Client: The target is an adhesin from Pseudomonas: MKSRLLALPLALLMTGSAWADQRIDHTLTVTATIPTDKFFVEPLGGNWMNDPQNMSFKPVDGTLEPIRKQLSVKSSSGAIKAKLLNSPAMTSGANTIALNVKIGSQVLSTKSEIVTTAADAAAGSVVDFLVTAGAKPTTGYVPGNYQGLVNLVFETPDPK

The starting minibinder is: SKELEKLYKKLDKEAEKYVNGSKKEKKKYRKKMIKLLKKIEKYPVVKPVAETIIETLEGKTNVAFPNGNNLSRAGKIKLLVRIMRNIIRQAQ

The two are predicted to dock like this:
């Protein structure tokens, strides 16, 4: 009649929960954008064109970090040009910080300029996209929450 | 300016008709849009976008927007007209 004492140690072991906690599932969303092969401009390194881009403030010298990105470009119809549709700036109330936009070595303006030669455009190319803040005033940038838009367009000849 | 806003509203109305029009209707409304755009381009704040719309309507150049590469010509016109609205509003 002493086998019941052996059941107490076994029952104590069986009352211990050894099953796993809440399961954590990881889901990887996979997307692709497959452009036409005739003329395209696509952001590299994610869909950053659809998200706000932050120019981080550096307290050490009172400057703003540039936005540095890359674009994949292709045209079978000739060179690729780019232009700004207006003068870009970001604002906080009445305060304005101008923006400078550069693609590769080409500084953009509202005048259309070549950013990729016809040969490089036909092969497809990766070009740098750079946004910098205009010169810091002598008294520094006025504190505030700045925002603005860069309105730009890429152009190539229409196929004949 | 109040005149620029009036011109923009007329352009926006003709752009809707262009986008939704048949091939023959598109030819008609393209002509009306270009007449309005020639007046609009006198305003420096919108001159670059107005010129871009004219060039796109006339088929002289093909334009691309990042993440908008598969837009039709009508879709590109609609987007450019919307950008013009935003530029006018920011200038006010």
């Amino acid at each position: 009649m002493k086998s019941r004492l052996l059941a107490l140690p076994l029952a104590l072991l069986m009352t211990g929960s050894a099953w796993a906690d809440q399961r954590i599932d990881h889901t990887l969303t996979v997307t692709a954008t497959i452009p036409t092969d005739k003329f395209f401009v696509e952001p590299l390194g994610g869909n950053w064109m659809n998200d706000p881009q932050n120019m981080s403030f550096k307290p050490v010298d009172g400057t703003l970090e540039p936005i540095r990105k890359q674009l994949s470009v292709k045209s079978s119809s000739g060179a690729i040009k780019a232009k700004l549709l207006n003068s870009p700036a970001m604002t906080s109330g009445a305060n304005t910080i101008a923006l400078n936009v550069k693609i590769g070595s080409q500084v953009l303006s509202t005048k259309s300029e070549i950013v990729t030669t016809a040969a490089d455009a036909a092969a497809g190319s990766v070009v740098d996209f750079l946004v910098t803040a205009g010169a810091k005033p002598t008294t520094g940038y006025v504190p505030g929450n700045y925002q603005g838009l860069v309105n730009l367009v890429f152009e190539t000849p229409d196929p004949k | 300016s109040k005149e620029l806003e009036k011109l923009y509203k007329k352009l926006d109305k003709e752009a809707e008709k262009y986008v939704n029009g048949s091939k023959k209707e598109k030819k008609k409304y393209r002509k009306k849009m270009i007449k309005l755009l020639k007046k609009i381009e006198k305003y420096p704040v919108v001159k670059p976008v107005a010129e871009t719309i004219i060039e796109t309507l006339e088929g002289k150049t093909n334009v691309a927007f990042p993440n908008g590469n598969n837009l039709s010509r009508a879709g590109k016109i609609k987007l450019l007209v919307r950008i013009m609205r935003n530029i006018i509003r920011q200038a006010q």

Consultant: All structures and binding outcomes here are computed, not measured.

Client: After the A64→K mutation, does binding to the target go down?

Consultant: No, it is predicted to stay level. Binder A64 lies on the strand, touching target F39 and sharing a backbone hydrogen bond with target F154. Lysine keeps both and reaches target V41, but binder T61 and N69 lose hydrogen bonds, perhaps cancelling the gain.

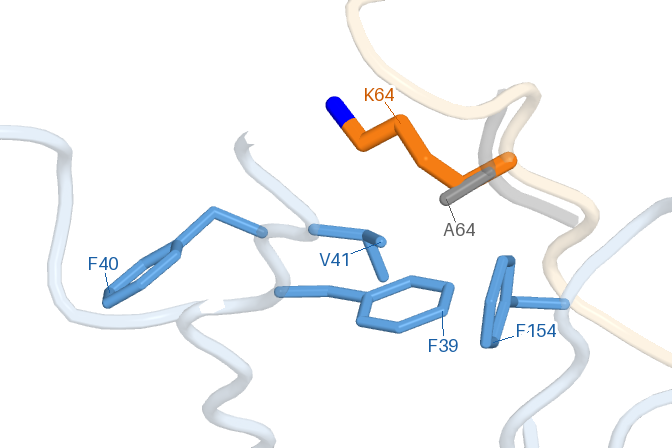
A64→K beside target F39, F40, V41 and F154, with the old side chain gray, the new one orange and target residues blue. Only one of the repeated predictions is pictured each time, with dashes for its possible hydrogen bonds; the description keeps to bonds found in a majority of the models.

Client: Any binding penalty from L80→A?

Consultant: None predicted, and no bonus either. The leucine, in binder helix 4, only grazes target L85, so little seems lost when alanine falls out of reach.

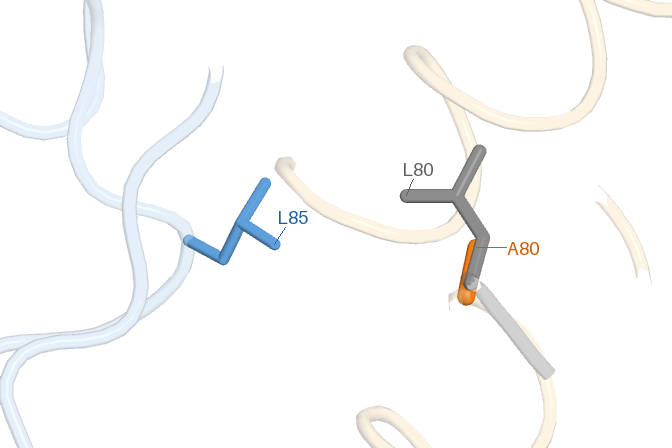
L80→A near target L85.

Client: Would F65→Y tighten or loosen the grip?

Consultant: Loosen it, by prediction. Either ring, just past the binder's strand, rests against target V153, but the added hydroxyl may suit that nonpolar surface poorly. Binder T61 also loses its hydrogen bond to target T156, and binder R73 its salt bridge to target D158.

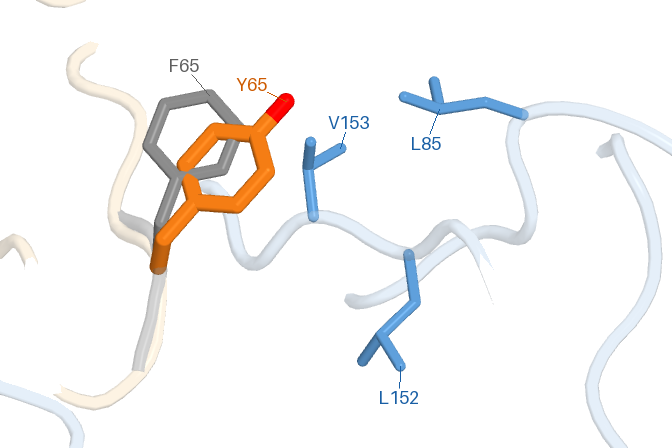
F65→Y with target L85, L152 and V153.

Client: Does A64→L make the binder bind better?

Consultant: No, predicted binding stays about the same. Leucine keeps the backbone bond and spreads from target F39 onto F40 and V41. The binder's R73 salt bridge and T61 hydrogen bond disappear, though, possibly offsetting the extra packing.

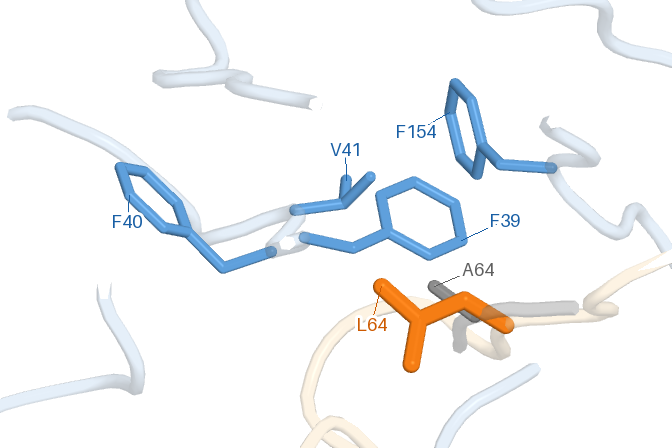
A64→L with target F39, F40, V41 and F154.

Client: True or false: N62→D would cost the binder some binding.

Consultant: False; it gains predicted binding, and this design becomes the parent sequence. Both versions of this strand residue touch target F39 and D158 and bond to the backbone of target T156. Elsewhere, binder P48 gains a hydrogen bond to target K83, binder K60 pairs with the backbone of target D158, and binder T61 trades its T156 bond for contact with target E155. Binder E55 loses its salt bridge to K83. The strand may settle better, but the aspartate's own contacts don't explain the gain.

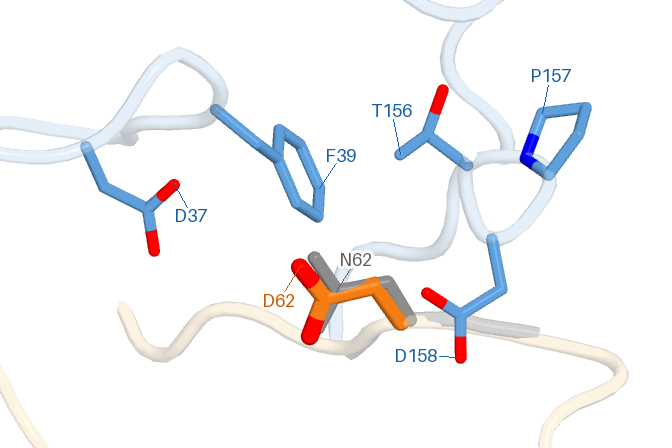
N62→D among target D37, F39, T156, P157 and D158.

Client: On that new parent sequence, does binding drop after T61→I?

Consultant: No, it is predicted to rise instead, so the parent sequence now carries both mutations. Isoleucine lies against target E155 as threonine does, while binder D62 loses contact with target D158. Threonine's hydrogen bond is already gone, so a larger, nonpolar, strand-favoring residue plausibly covers the glutamate's carbon stem better.

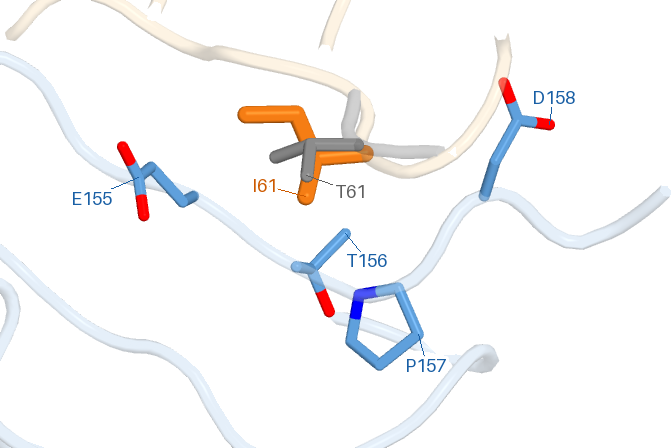
T61→I with target E155, T156, P157 and D158.

Client: Is there a penalty for P48→E?

Consultant: Yes, a predicted penalty. Both residues meet target L85 and T110 from binder helix 3, but glutamate loses the backbone hydrogen bond to target K83. Proline's compact, rigid ring may position that backbone and suit the neighboring leucine better than a charge does.

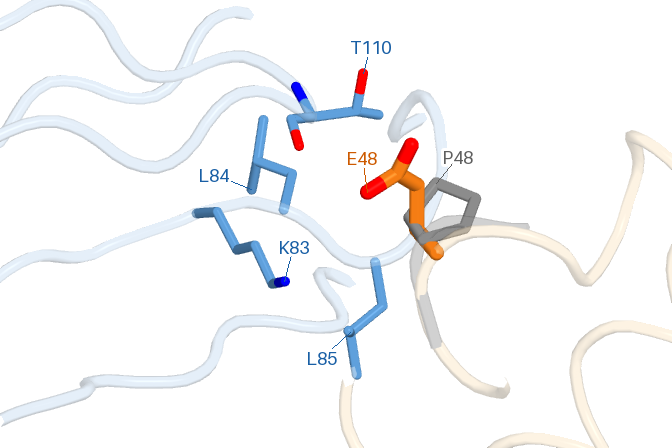
P48→E with target K83, L84, L85 and T110.

Client: Does L80→N make the grip tighter or looser?

Consultant: Looser, in the model. Asparagine skims target L85 just as leucine does, and binder T52 and P66 even gain contacts, so the contacts don't account for it. Since alanine is tolerated in the starting design, the cost may come from a polar residue with poor helix propensity.

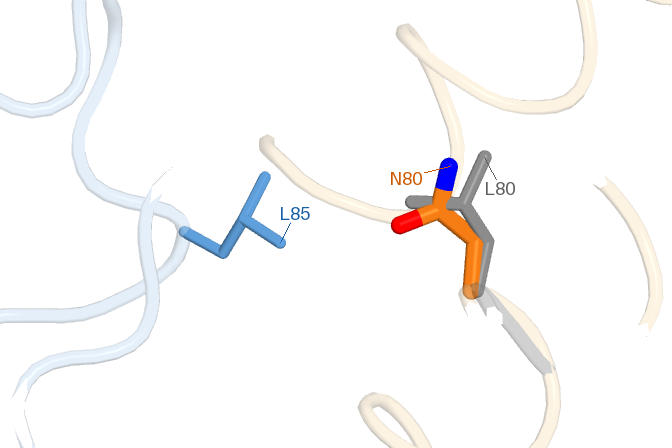
L80→N near target L85.

Client: Does K60→F improve binding?

Consultant: No, it is expected to stay about the same. This binder loop residue bonds backbone to backbone with target D158, which phenylalanine does equally well, and the ring finds no new partner.

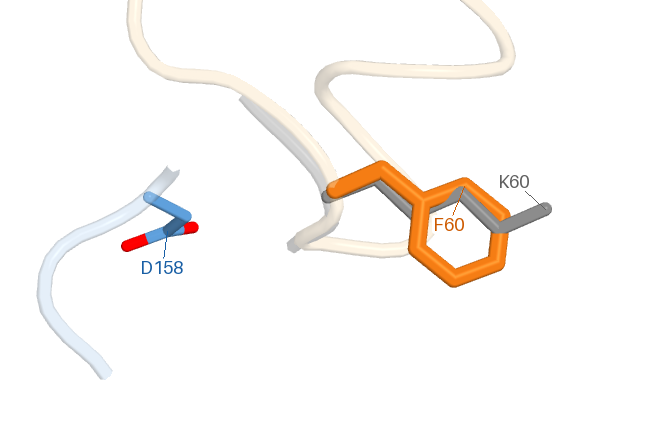
K60→F beside target D158.

Client: True or false: E55→L would give up some binding.

Consultant: True, and the predicted loss is large. The glutamate, in binder helix 3, sits near the like-charged target E155, while leucine makes no lasting target contact. Removing a repulsion might be expected to help, so the contacts leave this unexplained. The glutamate could be supporting the binder's fold or docking orientation.

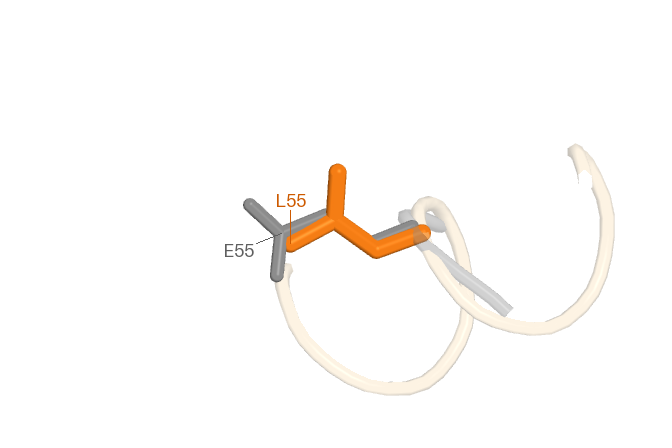
E55→L with the old binder laid onto the new pose and no target residue close enough to draw.

Client: After Q90→S, does binding go down?

Consultant: No, it holds level in the prediction. The glutamine, near the end of binder helix 4, hydrogen-bonds to target N86. The shorter serine loses that bond, which is apparently worth little.

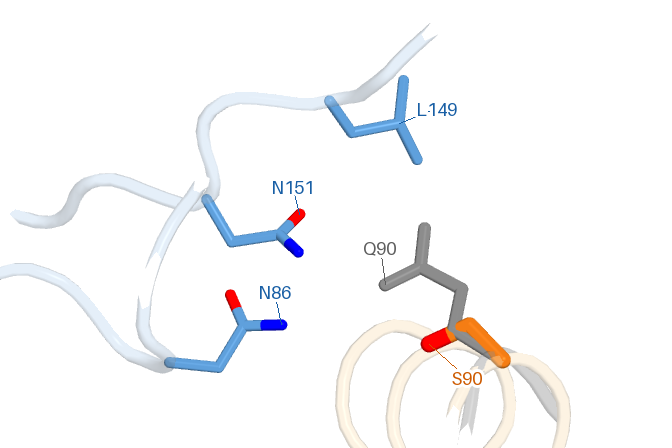
Q90→S with target N86, L149 and N151.

Client: Any penalty from N70→A?

Consultant: Neither a penalty nor a bonus is predicted. This binder loop asparagine only brushes target I34, P35 and T36. Alanine gives that up, while binder P66 picks up target V41.

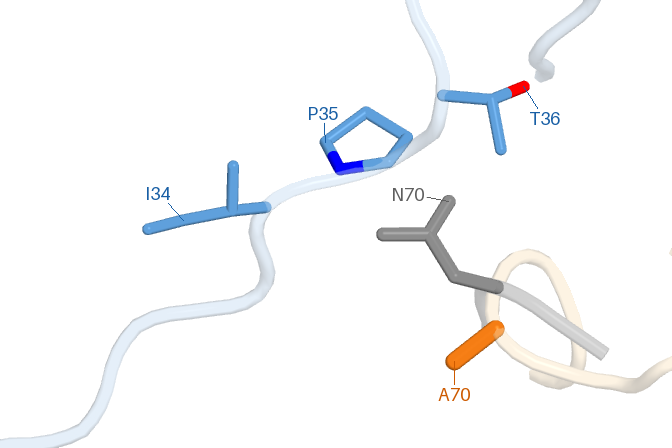
N70→A near target I34, P35 and T36.

Client: Would A64→W tighten or loosen the hold?

Consultant: Loosen it, the prediction says. Tryptophan keeps alanine's contacts with target F39 and V41 and its backbone bond, then adds packing against target M49 and F154 and a hydrogen bond to V41. But binder P66 loses its contact with F154. Given that lysine and leucine are tolerated in the starting design, the rigid double ring probably crowds its neighbor. More contacts need not mean a better fit.

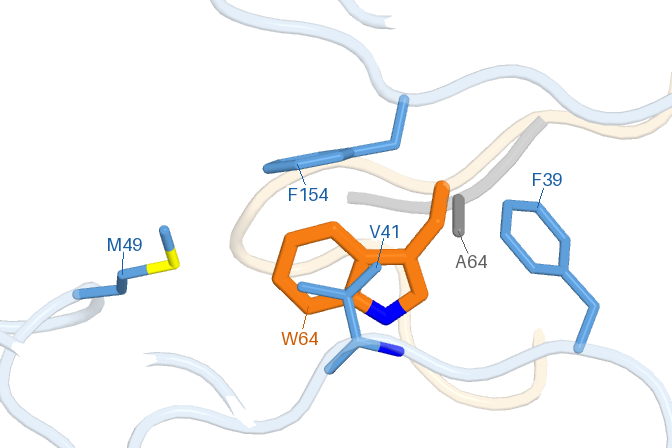
A64→W among target F39, V41, M49 and F154.

Client: Does Q90→M make it bind better?

Consultant: No, computed binding is about the same. Methionine replaces the hydrogen bond to target N86 with a glancing touch. As with serine, that bond appears dispensable.

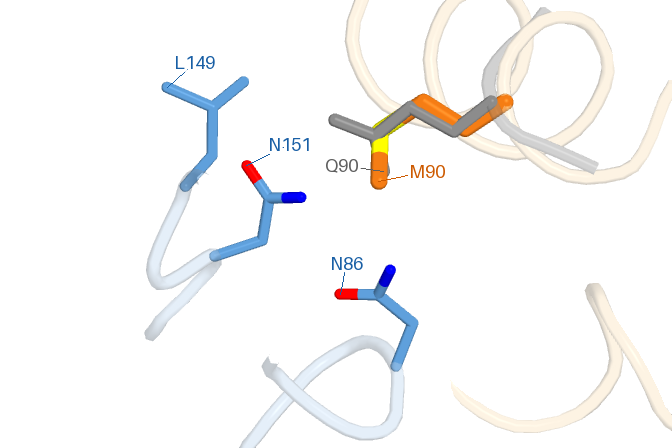
Q90→M with target N86, L149 and N151.

Client: True or false: F65→Y would cost binding in the current parent sequence.

Consultant: True, predicted binding is lost here too. The ring still meets target V153, and this time no other contacts vanish. That points to the hydroxyl itself, perhaps because burying it is costly.

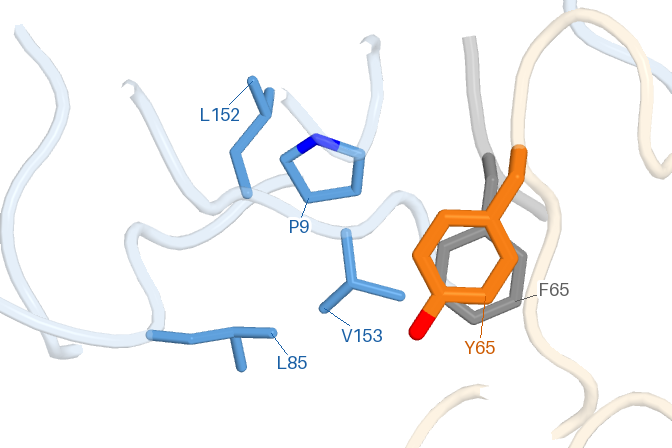
F65→Y with target P9, L85, L152 and V153.

Client: Does binding fall after K60→V?

Consultant: No, it is predicted to stay level. Valine preserves the backbone bond with target D158, as phenylalanine does, suggesting that the side chain matters little.

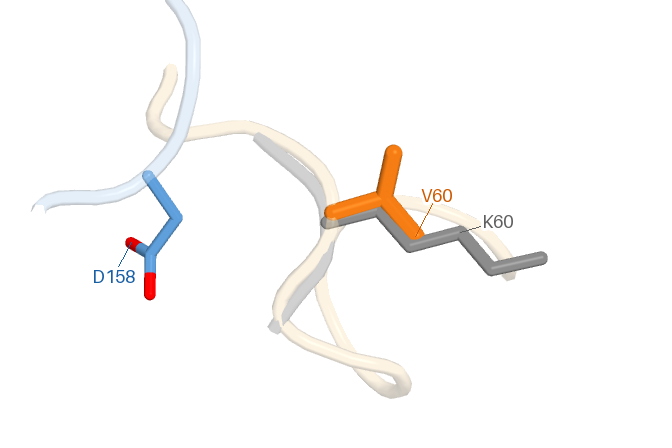
K60→V beside target D158.

Client: Which design comes out best?

Consultant: The one carrying N62→D and T61→I, predicted to bind far better than the start, with a confidently modelled interface: SKELEKLYKKLDKEAEKYVNGSKKEKKKYRKKMIKLLKKIEKYPVVKPVAETIIETLEGKIDVAFPNGNNLSRAGKIKLLVRIMRNIIRQAQ

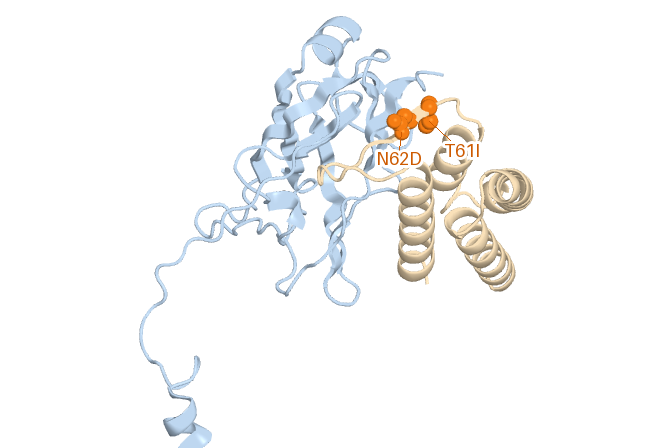
The final complex, target pale blue and binder pale orange, with side chains that differ from the start as orange spheres.

Client: So what does this target want from a binder?

Consultant: The predictions favor a binder strand whose backbone pairs with target F154, T156 and D158, through binder positions 64, 62 and 60. They prefer isoleucine at 61, against target E155, and aspartate at 62. Alanine suffices at 64, though lysine and leucine are tolerated, and phenylalanine suits 65, against target V153.

Around that strand, they favor keeping binder P48 beside target K83 and L85, and binder E55 despite its unclear role. Binder V49, I83 and I87 cover target L85, binder V63 and P66 meet target V153 and F154 respectively, and binder R73 forms a salt bridge with target D158, though none of these is varied here. Binder positions 60, 70 and 90 accept the substitutions tried. The choices predicted to weaken binding are glutamate at 48, tryptophan at 64, tyrosine at 65, asparagine at 80 and, above all, leucine at 55.